Researcher: The target is a glutaredoxin domain-containing protein from Anaerofustis.

Target sequence: MSRVTIYTTKTCPYCKMAKELLTQKGIDFEERILEFGSEELTELVKKTHHRTVPQIFFGEEFIGGYDDLQKYLTTKEFIEK

Starting antibody Fv, each chain numbered sequentially: VH: QVQLQESGPELVKPGASVKISCKASGYTFTFYEMSWVKQSNGKSLEWIGIIAAWDGQTNYNQKFKGKATLTVDQASSTAYMQLNSLTSEDSAVYYCVRGLGKYGSFAYWGQGTTLTVSS VL: DIVLTQSPSSIYASLGERVTLTCKASQDISYLLNWFQQKPGKSPKTLIYRADNLADGVPSRFSGGGSGQDYSLTISSLEFEDIGIYYCLQDLKFPLTFGGGTRLEIK

Modelled complex:
Amino acid sequence: MSRVTIYTTKTCPYCKMAKELLTQKGIDFEERILEFGSEELTELVKKTHHRTVPQIFFGEEFIGGYDDLQKYLTTKEFIEK
Amino acid sequence: QVQLQESGPELVKPGASVKISCKASGYTFTFYEMSWVKQSNGKSLEWIGIIAAWDGQTNYNQKFKGKATLTVDQASSTAYMQLNSLTSEDSAVYYCVRGLGKYGSFAYWGQGTTLTVSS
Amino acid sequence: DIVLTQSPSSIYASLGERVTLTCKASQDISYLLNWFQQKPGKSPKTLIYRADNLADGVPSRFSGGGSGQDYSLTISSLEFEDIGIYYCLQDLKFPLTFGGGTRLEIK
């Protein structure tokens, strides 16, 4: 399993839901908490073309946000533990 | 589905304050951000700032810092903008705007609140 | 601040014509560009998000494109109801900024 990184802001509801889903599936992850309106968040948005958090990576692959994670973890392509 | 209903037009005197409301429906209010936009002379659009409905954190356009204060009431699914120390330059139409779902793109506009500041 | 320059400022076109509006950013905004239409007396309506995605309910004659600093909105066949002012917005970096608008008129 590639390393999972989740970019969040504090108290973000979808971020909490994404972390809970990863934990429920037994997937370890590294959380990177960004400040609302920060340059770091702007650089992430520039890289992924997505404005909102959470932003979730499996290795170098950008999966998307919470809804995208749900779909990714339930598809046939996610057959490895 | 997503609906943003702003409060009605305001006619106020210079030096007063006004609080404009934006009631949201059709989505989970506390999961999204709300921006506010000023339209002057029926054309010029300016972003005032943004507020996260889940925790009330804000980011303001520096031009409007001290002029505008953004708040939310989670229980009523309502965003507010207070404008202080009004002058004729604050006469404009003010919009609340929410993004297109979890993508963060701006997609849904309120109907606008006309503010007229007149002596 | 990121400056968005829209051109032309006004378009006079015939029904059925193909119309293209442009929005140039002062720096790379990486597809974080939205387009809005404002009809007289109405609030703006979102047409395009993230440069080339149509918002729900927007007719397929509208399309967006571009990258980097240069973006466009195209109406493939102009209809009477398309009269109004068109704005672009960048949402990459605070403060979020709008273009000055393009007024579209039909001959």

Modeller: All structures and binding outcomes here are predictions, with no measurements behind them.

Researcher: What happens with VH F31I and VL L92E?

Modeller: The pair is predicted to impair binding severely, so the starting design remains the incumbent. VH F31 lay against target P13, Y14 and M17, and VL L92 against target T42, V45 and K46. The variant has no reliable pose. Losing either nonpolar contact surface could be responsible.

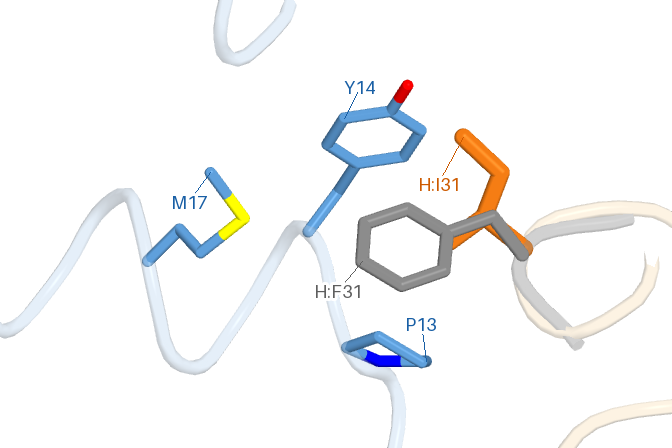
VH F31I overlaid on the earlier pose beside target P13, Y14 and M17, with old side chains gray, new ones orange and target residues blue in all close-ups. Each close-up shows one of several predicted models, with close polar atoms joined by dashes; only those that persist from model to model count as bonds in the text.

Researcher: And VH A52L with VL D91I?

Modeller: Predicted affinity increases greatly, and both changes enter the incumbent. VH L52 reaches target F36, which alanine did not steadily touch. VL D91 only grazed target R51, whereas isoleucine rests against it and makes a backbone hydrogen bond. VH L100 and K102 also engage R51, while VH E33 leaves F36. Nonpolar packing may suit this arginine's long side chain better than an opposing charge here.

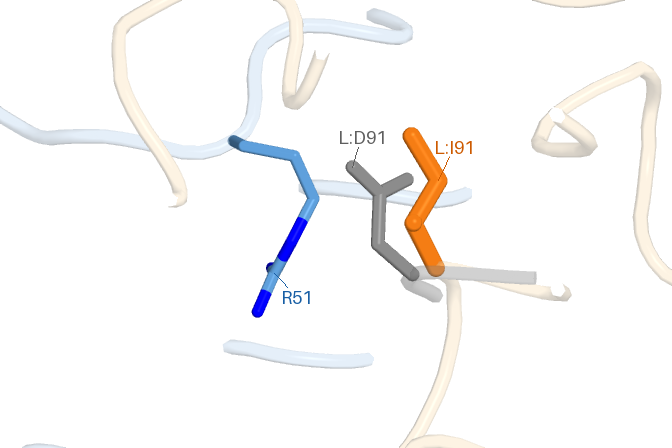
VL D91I beside target R51.

Researcher: What about VH W54Q and VH G104E?

Modeller: This variant is predicted to bind far more weakly, and is dropped. VH W54 covered target T11, C12 and P13 and hydrogen-bonded to T11; glutamine keeps only contact with T11. VH E104 loses glycine's faint touch on target R51. The lost aromatic surface is a plausible cause, though the changes are not separated.

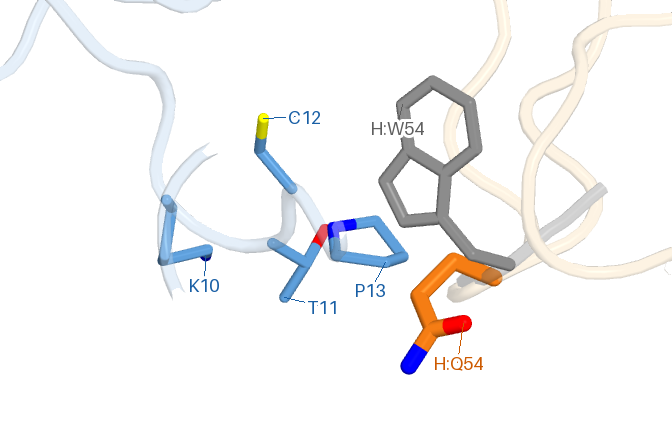
VH W54Q beside target K10, T11, C12 and P13.

Researcher: How does VH L100F fare?

Modeller: It is predicted to stabilize the complex, and joins the incumbent. In CDR-H3, leucine met only target R51, while phenylalanine spans R51 and T52. The broader ring apparently outweighs the loss of VH K102's backbone bond to R51 and of VH K102 and Y103's contacts with target H50.

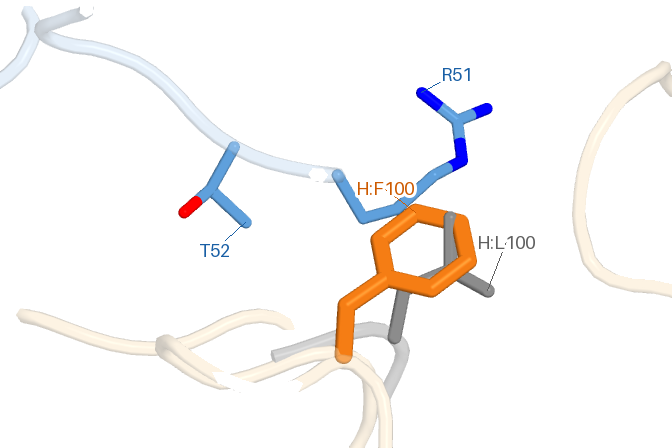
VH L100F beside target R51 and T52.

Researcher: And its neighbour, with VH G101N?

Modeller: Predicted affinity is essentially unchanged, so glycine stays. Glycine brushed target T52, and asparagine merely brushes R51 and T52. VH K102 regains its contacts with target H50 and R51, but VH F100 loses T52, so the shifts may cancel.

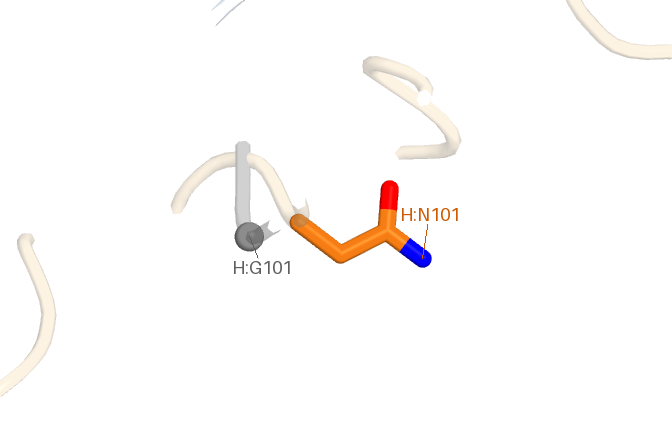
Close-up of VH G101N.

Researcher: What do VH Q57G and VH F100R do?

Modeller: Together they are predicted to destabilize the complex markedly, and the incumbent stands. VH G57 gives up a marginal contact with target F36. VH R100 abandons target R51 and T52 for Y14, and VL I91 loses its backbone bond to R51. A new salt bridge between VH E33 and target R51 does not compensate. A positive charge may sit poorly beside that arginine.

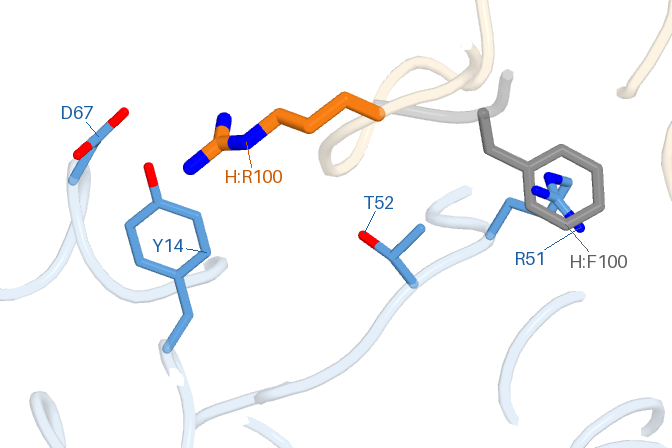
VH F100R beside target Y14, R51, T52 and D67.

Researcher: Suppose VH L52A restores the original alanine?

Modeller: The reversal is predicted to impair binding, so leucine stays. The shorter side chain loses steady contact with target F36. This isolates one change from the second step and supports a contribution from leucine's reach to that ring.

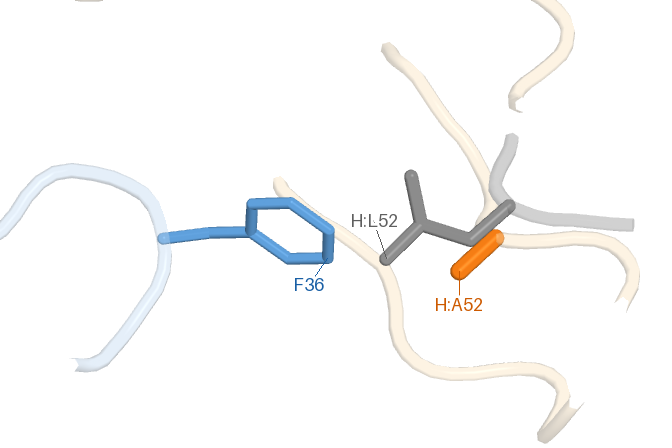
VH L52A beside target F36.

Researcher: What follows from VH K102N and VL R50N?

Modeller: Predicted affinity decreases sharply, and neither is kept. VH K102 formed a salt bridge with target D68; the shorter, neutral asparagine only skims T52. VL position 50 barely reaches target H49 either way. VH F100 also loses target R51 and T52, and VL D28 its salt bridge to target K46, so the cost may be widely spread.

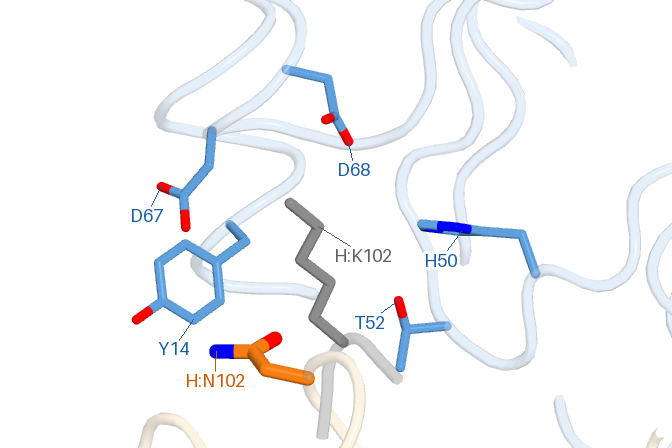
VH K102N beside target Y14, H50, T52, D67 and D68.

Researcher: How about VH I50P with VH D55Y?

Modeller: The pair is far inferior by the score, and is discarded. VH I50 leaned on target F36, and VH D55 hydrogen-bonded to target T11. No dependable pose emerges afterwards. Proline might distort CDR-H2, or bulky tyrosine might disrupt the polar contact.

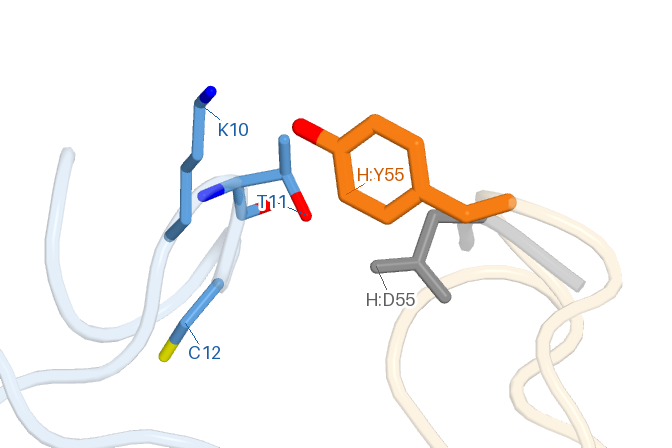
VH D55Y overlaid on the earlier pose beside target K10, T11 and C12.

Researcher: And VH E33L alone?

Modeller: It is predicted to impair binding severely, so glutamate stays. VH E33 only grazed target T52, yet with leucine the complex cannot be placed confidently. That faint contact does not explain the result; glutamate may support the binder's loops or the local charge balance.

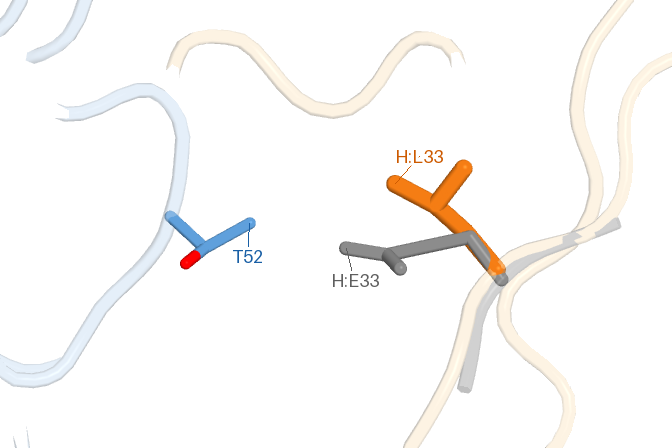
VH E33L overlaid on the earlier pose beside target T52.

Researcher: What comes of VH F31G and VH F100S?

Modeller: The variant is predicted to bind much more weakly, leaving the incumbent in place. VH position 31 goes from covering target P13, Y14 and M17 to brushing Y14. VH position 100 goes from covering target R51 and T52 to brushing T52. Removing both rings probably leaves these patches poorly filled.

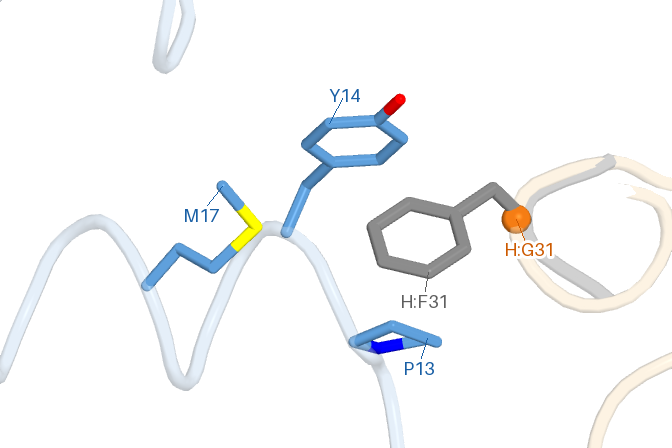
VH F31G beside target P13, Y14 and M17.

Researcher: And VL Y31K with VL F94K?

Modeller: These are predicted to destabilize the complex greatly, and are rejected. VL Y31 rested against target H49, and VL F94 against target F36 and G37. The variant's pose is uncertain. Flexible, positive lysines may be poor substitutes for rings near target K46 and R51.

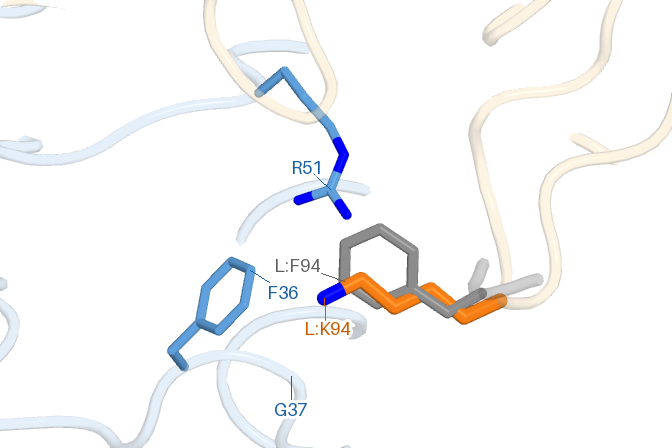
VL F94K overlaid on the earlier pose beside target F36, G37 and R51.

Researcher: What about VH Y32A and VL S30A?

Modeller: The pair is predicted to improve binding, and both enter the incumbent. VH A32 loses tyrosine's hydrogen bond to target Y14. VL A30 still touches target K46, but lacks serine's hydrogen bonds to the K46 backbone and to H49. These losses do not explain the gain, and neither change can be credited alone.

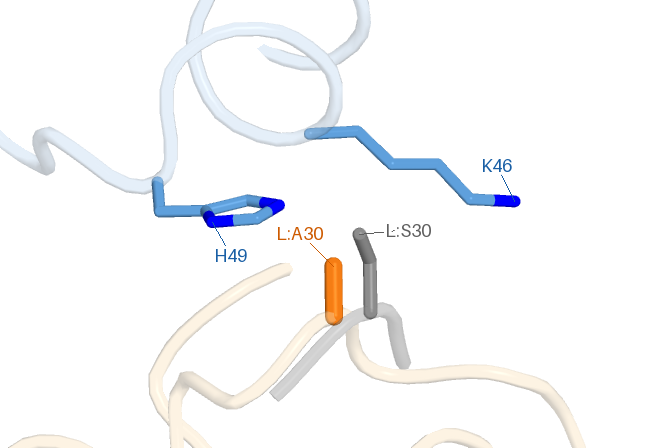
VL S30A beside target K46 and H49.

Researcher: How do VH F31L and VH K102G compare?

Modeller: Predicted affinity decreases steeply, so the incumbent holds. VH L31 keeps target P13 and Y14 but misses M17. VH K102 by now only skimmed target H50, T52 and D67, and glycine skims R51 and T52. Reduced coverage at position 31 or a looser CDR-H3 could be responsible.

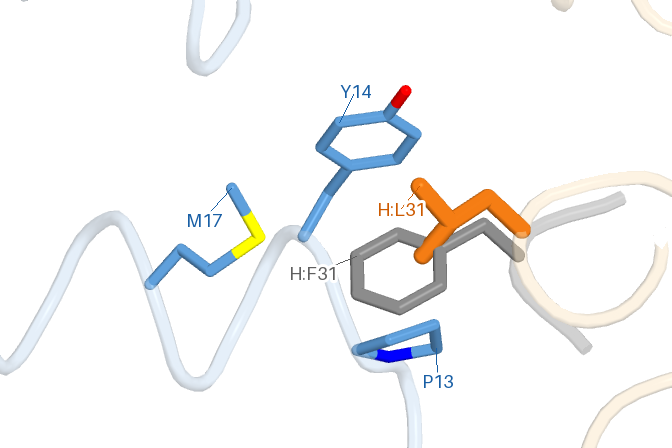
VH F31L beside target P13, Y14 and M17.

Researcher: And VH L52F with VL L92F?

Modeller: The variant is far inferior by the score, and is not kept. VH L52 met target F36, and VL L92 met target T42 and K46. With phenylalanines there is no trustworthy pose, perhaps because one or both sites cannot accommodate a ring.

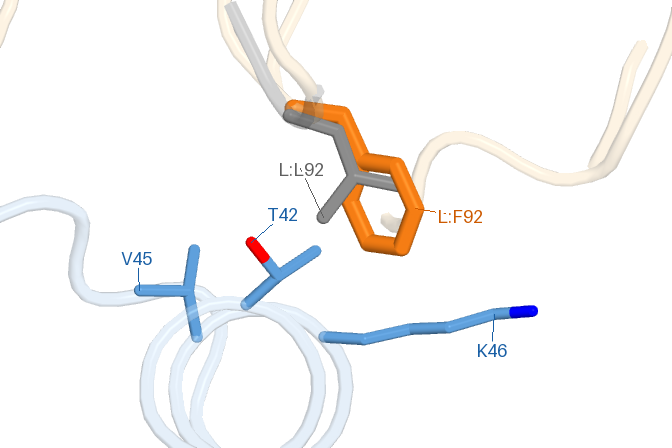
VL L92F overlaid on the earlier pose beside target T42, V45 and K46.

Researcher: Which design is best overall?

Modeller: The one carrying VH Y32A, A52L and L100F with VL S30A and D91I. It has a confidently modelled interface and is predicted to bind far more tightly than the start.

Final sequences: VH: QVQLQESGPELVKPGASVKISCKASGYTFTFAEMSWVKQSNGKSLEWIGIILAWDGQTNYNQKFKGKATLTVDQASSTAYMQLNSLTSEDSAVYYCVRGFGKYGSFAYWGQGTTLTVSS VL: DIVLTQSPSSIYASLGERVTLTCKASQDIAYLLNWFQQKPGKSPKTLIYRADNLADGVPSRFSGGGSGQDYSLTISSLEFEDIGIYYCLQILKFPLTFGGGTRLEIK

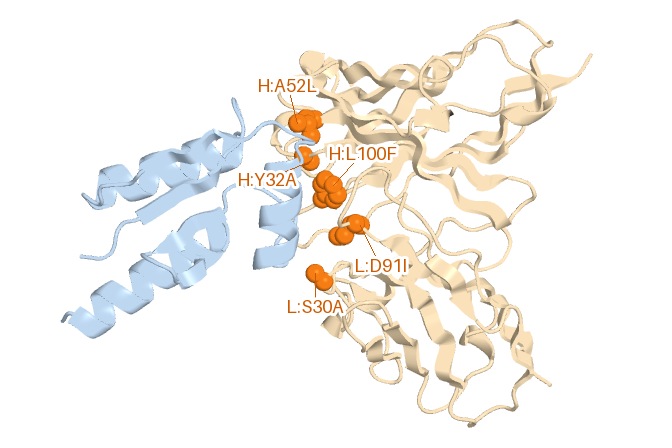
The final complex, with the target pale blue, the binder pale orange and side chains differing from the start as orange spheres.

Researcher: What does this target want from a binder?

Modeller: The predictions favor well-fitted nonpolar side chains. Single changes support leucine at VH 52 against target F36, and phenylalanine at VH 100 across target R51 and T52.

Evidence elsewhere comes from paired changes. It favors aromatic VH F31 over target P13, Y14 and M17, and VH W54 over target T11 to P13, with VH D55 hydrogen-bonding to T11. VH I50 and VL F94 also meet target F36. VL I91 engages target R51, VL Y31 meets H49, and VL L92 lies along the helix bearing T42 and K46. Alanines suffice at VH 32 and VL 30.

The predictions argue against shrinking the contacting rings, putting charges in place of these nonpolar residues, or enlarging VH L52 and VL L92 together. They also favor keeping VH E33 and, less certainly, VH K102, although both make little direct contact.